Scientist: The binder, a nanobody, covers a helical face and neighbouring loops on a plasmid stabilization system protein from Maricaulaceae.

The target sequence: MRIELSTRAAADLRNLYLQGAEDFGILQAENYLATLEDSLRLIGEFPYAGTAGNSTDPTLRAYSVKSHRILYRIRDGSVPLIIRILHARQLPPELA

The starting binder, numbered sequentially rather than by an antibody scheme: QVQLQESGGGLVQPGGSLRLSCAASGSISSNDVVGWYRQAPGKQREPVAISVTPDNTFYAEPVKGRFTISRDNAQNKVYLQMNSLKPEDTAVYYCWLRLEDRPRPSWGQGTQVTVSS

The two are predicted to dock like this:
Amino acid sequence: MRIELSTRAAADLRNLYLQGAEDFGILQAENYLATLEDSLRLIGEFPYAGTAGNSTDPTLRAYSVKSHRILYRIRDGSVPLIIRILHARQLPPELA
Amino acid sequence: QVQLQESGGGLVQPGGSLRLSCAASGSISSNDVVGWYRQAPGKQREPVAISVTPDNTFYAEPVKGRFTISRDNAQNKVYLQMNSLKPEDTAVYYCWLRLEDRPRPSWGQGTQVTVSS
């Protein structure tokens, strides 16, 4: 609503839920998903709440939630674009 | 479930100040996210301020430089200092808390702020 999910980020969410349900059960996966969805809402309401990395792209930010980071882009005139939702170990060092 | 209760609202003249308090029934830690939202008559609820950690705060554009969010984790309280108040700040102000170990945020019942001559 106040954010846009990329195709890759939507797949990341789906895969995260399925893996979590398999490893920890449906209740835990749903609770984790709810926390992620609330963090996506906060990014839409406060686009600068994530941290800027050392990347060459100043519009790129990452928001930490639990063991994951939401990688997103601030766009002039548009809602933030959610690019990926990755485990913290998967982010490039300049964005960690 | 943590209960939140706001206080400190009231009637104030333009240019005045108010400090809102939010008492939490449980512990607030540095990893918990706290914030304030407001809802004016006939409008949708809108964000005002958020504290992601005690040292990392963010504000909606209409209130930047005038409002300050803070917290006292030892007393389980969240504050909103509102300076240079304007009539457009008139709204019900809601405290909001997302505990690190809980999936969904808690909301307070709200406190009325009225800025009028």

What holds them together?

Colleague: All structures and outcomes here are computed, not measured. The binder's Pro47, Ile50, Phe58 and Trp96 cover a hydrophobic patch around the target's Leu42 and Phe46, while CDR3 lies along the helix carrying Asn31 and Asp38. This is our initial working design, the baseline until something surpasses it.

Scientist: Are Ile50→Arg in CDR2 and Glu100→Trp in CDR3 a gain-of-affinity pair?

Colleague: No, predicted affinity falls, and no reliable pose emerges. Ile50 rests on the target's Leu42 and Phe46, and Glu100 makes a backbone hydrogen bond to its Lys66. Burying a charge or adding a bulky ring could each be responsible.

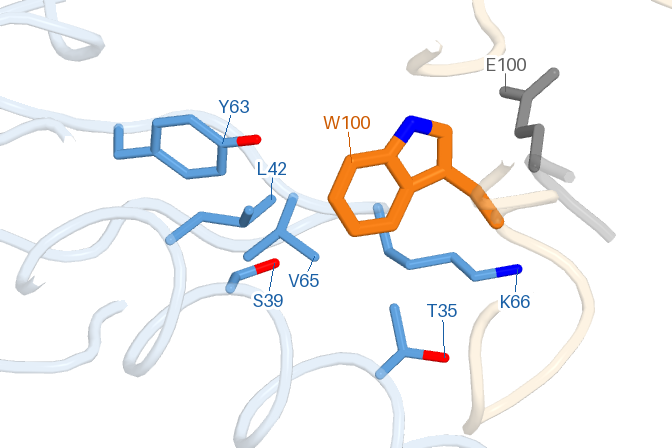
Glu100→Trp overlaid on the earlier pose near target Tyr63, Val65 and Lys66, with the old side chain gray, the new orange and target residues blue. In every panel, a dashed line is a polar contact in that particular model; the text follows the consensus of the predictions, so the two can differ.

Scientist: Is binding gained or reduced with Arg102→Leu and Pro103→Tyr in CDR3?

Colleague: Gained, the prediction says. Arg102 only grazes the target's Thr35, whereas Leu102 hydrogen-bonds to Lys66 through the backbone. Pro103 meets just Asn31, but Tyr103 lies against Asn31, Tyr32 and Lys66, hydrogen-bonds to Gln28, and makes a backbone bond to Thr35. The binder's Arg104 also gains a bond to Asn31, though its Arg98 fits less closely against Asp38. Both replacements enter the working design.

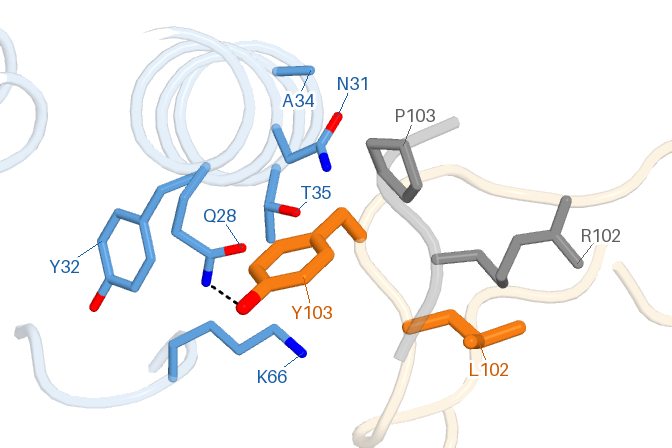
Arg102→Leu and Pro103→Tyr with target Gln28, Asn31, Tyr32, Thr35 and Lys66.

Scientist: Rate Tyr103→His as a modification to binding.

Colleague: Very harmful, by prediction, with no dependable pose. Histidine's shorter ring probably cannot both reach the target's Gln28 and cover Tyr32 as tyrosine does.

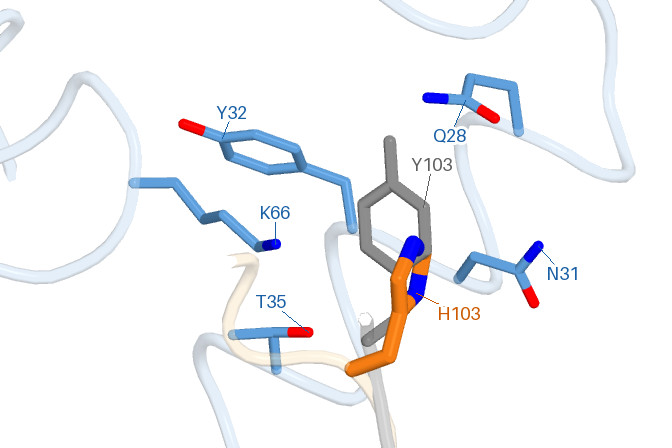
Tyr103→His overlaid on the earlier pose near target Gln28, Asn31 and Tyr32.

Scientist: Do Val33→Ile in CDR1 and Asp101→Ser in CDR3 raise affinity?

Colleague: No, modelled affinity drops sharply and the placement becomes uncertain. Val33 only brushes the target's Leu42 and Tyr63, and Asp101 its Lys66, so contacts explain little.

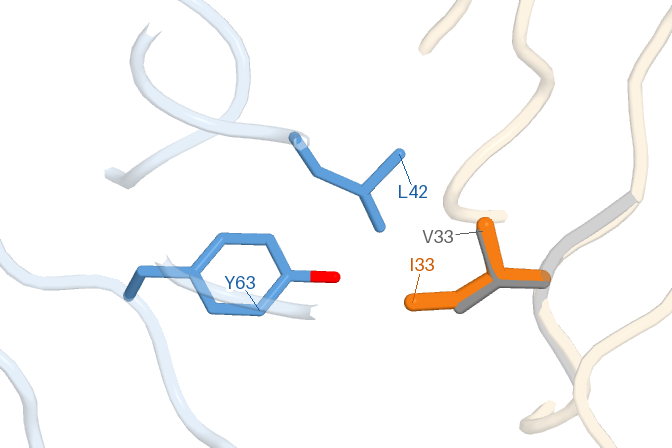
Val33→Ile overlaid on the earlier pose beside target Leu42 and Tyr63.

Scientist: Is binding gained or reduced with Tyr103→Ala?

Colleague: Greatly reduced, in the prediction, and no pose is trustworthy. A methyl group offers neither the ring that meets the target's Asn31, Tyr32 and Lys66 nor a hydroxyl for Gln28, which suggests tyrosine is an anchor.

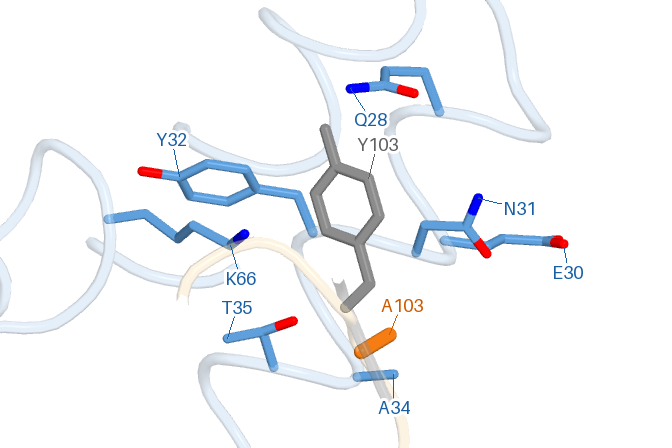
Tyr103→Ala overlaid on the earlier pose near target Gln28, Asn31, Tyr32 and Lys66.

Scientist: How would you rate Phe58→Met in CDR2?

Colleague: Predicted to be very harmful. Phe58 sits against the target's Phe46, Tyr48 and Ala49, and with methionine the binder finds no convincing position. A flexible chain may fit that surface poorly.

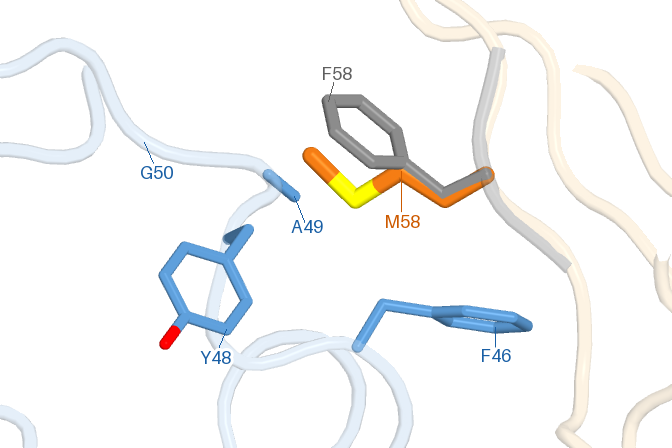
Phe58→Met overlaid on the earlier pose beside target Phe46, Tyr48 and Ala49.

Scientist: Do Glu100→Phe and Arg104→Tyr, both in CDR3, improve affinity?

Colleague: No, computed affinity declines, without a credible pose. Glu100's backbone bond to the target's Lys66 and Arg104's contacts with Asn31 and Ala34 are both at stake. Either ring might disturb the loop.

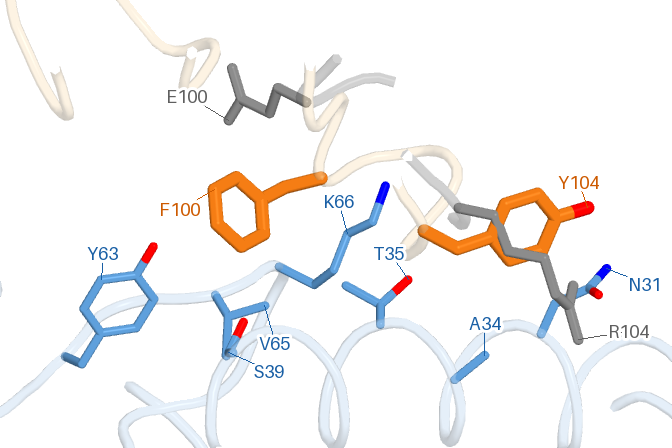
Glu100→Phe and Arg104→Tyr overlaid on the earlier pose near target Asn31, Ala34 and Lys66.

Scientist: Is binding gained or reduced when Arg98→Lys in CDR3 accompanies Arg104→Tyr?

Colleague: Much reduced, as modelled, and the pose is unresolved. Arg98 forms a salt bridge with the target's Asp38 and hydrogen-bonds to Ser39 and Tyr63. Lysine keeps the charge but lacks the branched head suited to several partners. With Arg104 also replaced, the blame cannot be assigned.

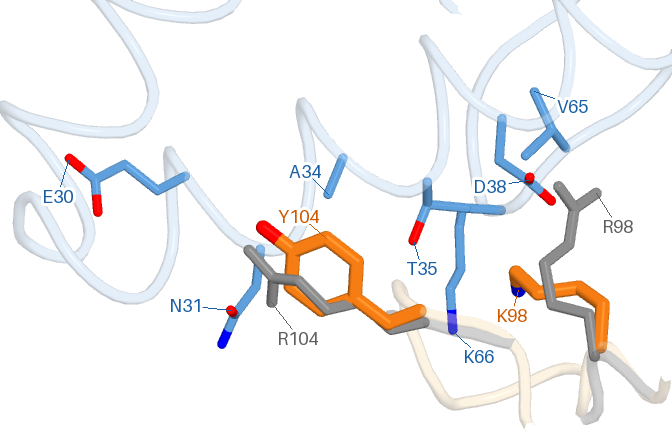
Arg98→Lys and Arg104→Tyr overlaid on the earlier pose near target Asn31, Ala34 and Asp38.

Scientist: Rate Arg104→Gln on its own.

Colleague: Strongly harmful, the prediction indicates, again without a settled pose. Glutamine can hydrogen-bond, but arginine's length or charge may be needed beside the target's Asn31 and Ala34.

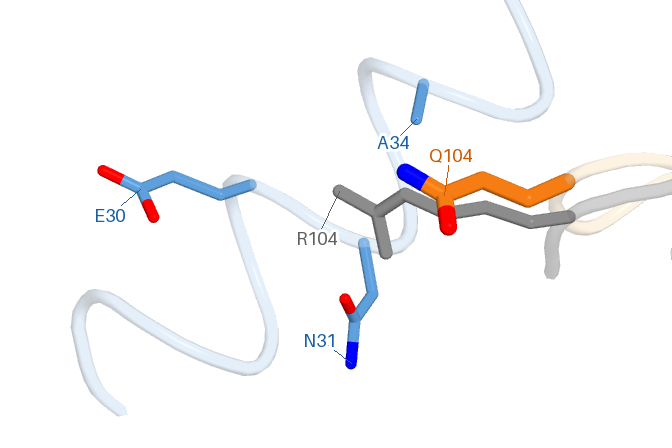
Arg104→Gln overlaid on the earlier pose near target Glu30, Asn31 and Ala34.

Scientist: Is Phe58→Leu a gain-of-affinity replacement?

Colleague: No, it lowers predicted affinity. The binder adopts a different pose, with Leu58 against the target's Ala21 instead of Phe46, Tyr48 and Ala49. Hydrophobicity alone seems insufficient here.

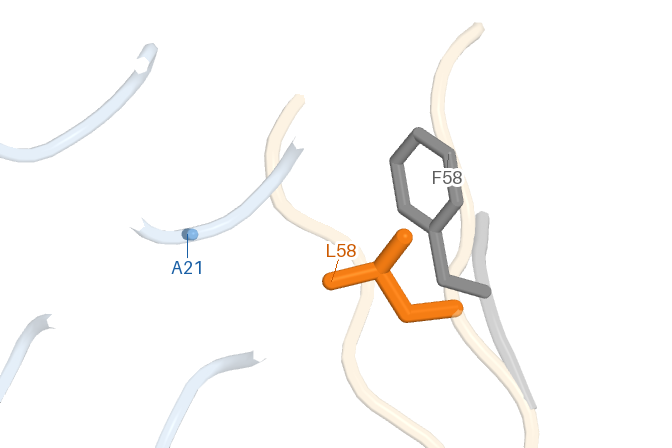
Phe58→Leu beside target Ala21, with the old binder overlaid on the new pose.

Scientist: Is binding gained or reduced with Ile50→Leu?

Colleague: Gained, by a large predicted margin. Isoleucine touches the target's Leu42 and Phe46 and leucine only Phe46, so the contacts don't explain it. Moving the branch away from the backbone may ease the fit. Leu50 joins the working design.

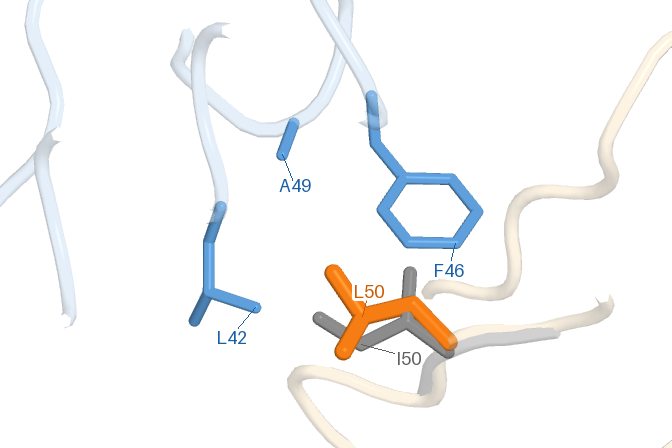
Ile50→Leu with target Leu42, Phe46 and Ala49.

Scientist: What is your rating of Phe58→Asn?

Colleague: Beneficial, most likely, on the prediction. Asn58 gives up the target's Tyr48 but still meets Phe46 and Ala49, and hydrogen-bonds to Ala49's backbone. The binder's Asn56 bonds to that backbone too, while its Leu50 reaches Leu42 and its Val52 reaches Tyr63. A small amide may let CDR2 settle closer while making a bond that methionine and leucine side chains cannot, although those were tried before Leu50. Asn58 is carried forward.

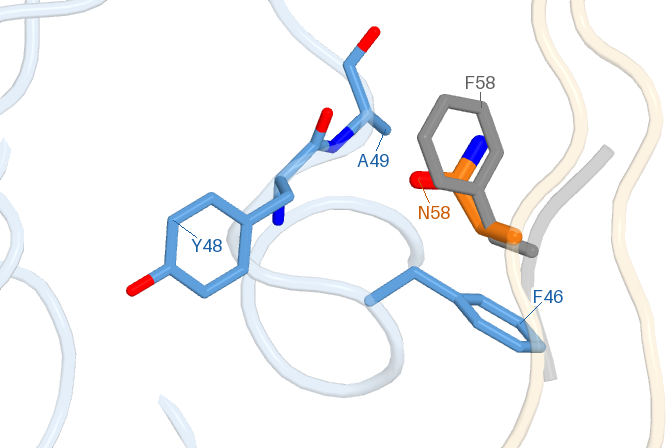
Phe58→Asn with target Phe46, Tyr48 and Ala49.

Scientist: In this new working design, does Tyr103→His increase affinity?

Colleague: No, expected affinity falls, though this time a pose holds. His103 touches and hydrogen-bonds to the target's Asn31 but loses Gln28, Tyr32, Thr35 and Lys66. The binder's Leu102 and Arg104 lose their hydrogen bonds, and its Pro47 leaves the target's Arg2. Tyrosine appears to brace its neighbours.

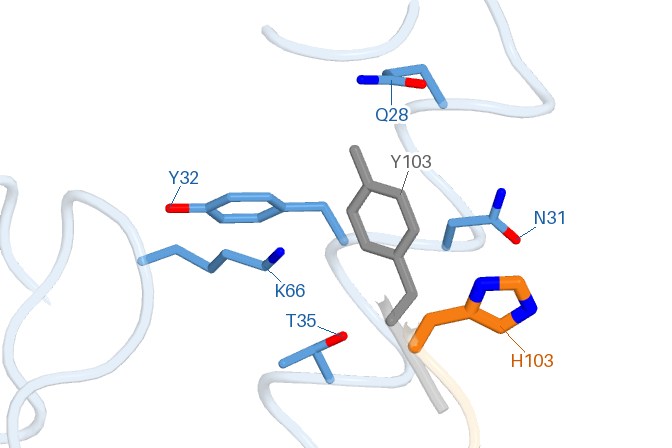
Tyr103→His with target Gln28, Asn31, Tyr32, Thr35 and Lys66.

Scientist: Is binding gained or reduced with Asn58→Val and Tyr103→Pro?

Colleague: Reduced, according to the prediction. Val58 meets the target's Phe46, Tyr48 and Ala49 without the hydrogen bond, and Pro103 retains only Asn31. The binder's Leu102 also loses Lys66, Arg104 loses Ala34, and Pro47 loses Arg2. Either replacement could contribute.

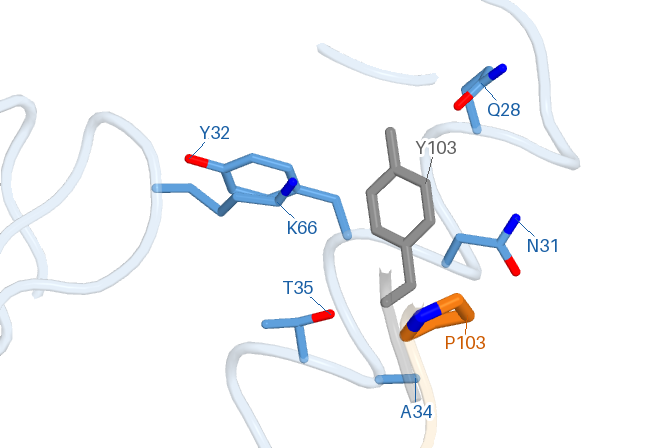
Tyr103→Pro with target Gln28, Asn31, Tyr32, Thr35 and Lys66.

Scientist: Rate Asp101→Glu as a modification.

Colleague: Neutral, most likely, since predicted binding is about the same. Both acids only skim the target's Lys66. The binder's Arg98 gains contact with Thr35 while its Pro47 loses Arg2. The working design keeps Asp101.

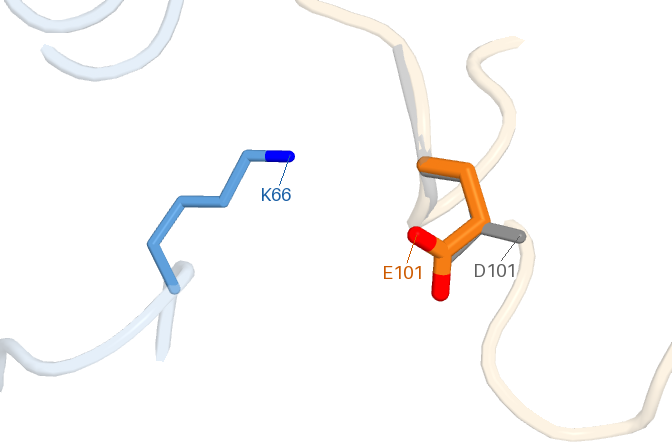
Asp101→Glu beside target Lys66.

Scientist: Is Leu50→Asp a gain-of-affinity replacement?

Colleague: No, predicted affinity falls steeply, leaving no reliable pose. Leu50 lies on the target's Leu42 and Phe46, where a carboxylate would probably shed water without finding a partner.

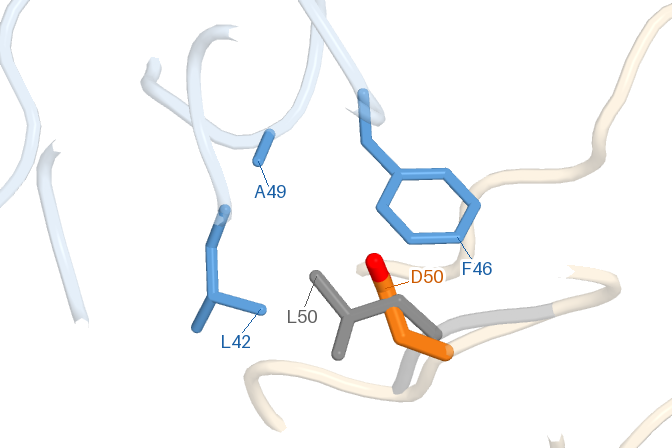
Leu50→Asp overlaid on the earlier pose near target Leu42, Phe46 and Ala49.

Scientist: Which design comes out best overall?

Colleague: The one carrying Ile50→Leu, Phe58→Asn, Arg102→Leu and Pro103→Tyr. It is predicted to bind far better than the start, with a confidently modelled interface.

Its sequence: QVQLQESGGGLVQPGGSLRLSCAASGSISSNDVVGWYRQAPGKQREPVALSVTPDNTNYAEPVKGRFTISRDNAQNKVYLQMNSLKPEDTAVYYCWLRLEDLYRPSWGQGTQVTVSS

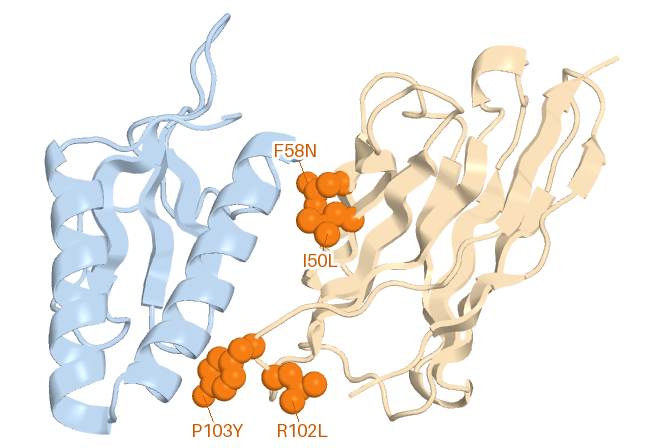
The final complex, with the target pale blue, the binder pale orange and side chains that differ from the start as orange spheres.

Scientist: So what does this target want from a binder?

Colleague: The predictions favor nonpolar cover for its Leu42 and Phe46, from the binder's Leu50, Pro47 and Trp96, with small amides at binder positions 56 and 58 bonding to the target's Ala49 backbone. Along the helix, they favor Tyr103, whose ring and hydroxyl span the target's Gln28, Asn31 and Tyr32, and Arg104 beside Asn31. The best design also pairs its Arg98 with Asp38 and its Tyr37 with Arg41 and Glu45, and holds the target's Lys66 through backbone bonds from positions 100 and 102.

They argue against a charge at binder position 50, methionine or leucine at 58, smaller side chains at 103, and giving up arginine at 104. Aromatics at 100 and lysine at 98 are suspect, but appear only alongside other replacements.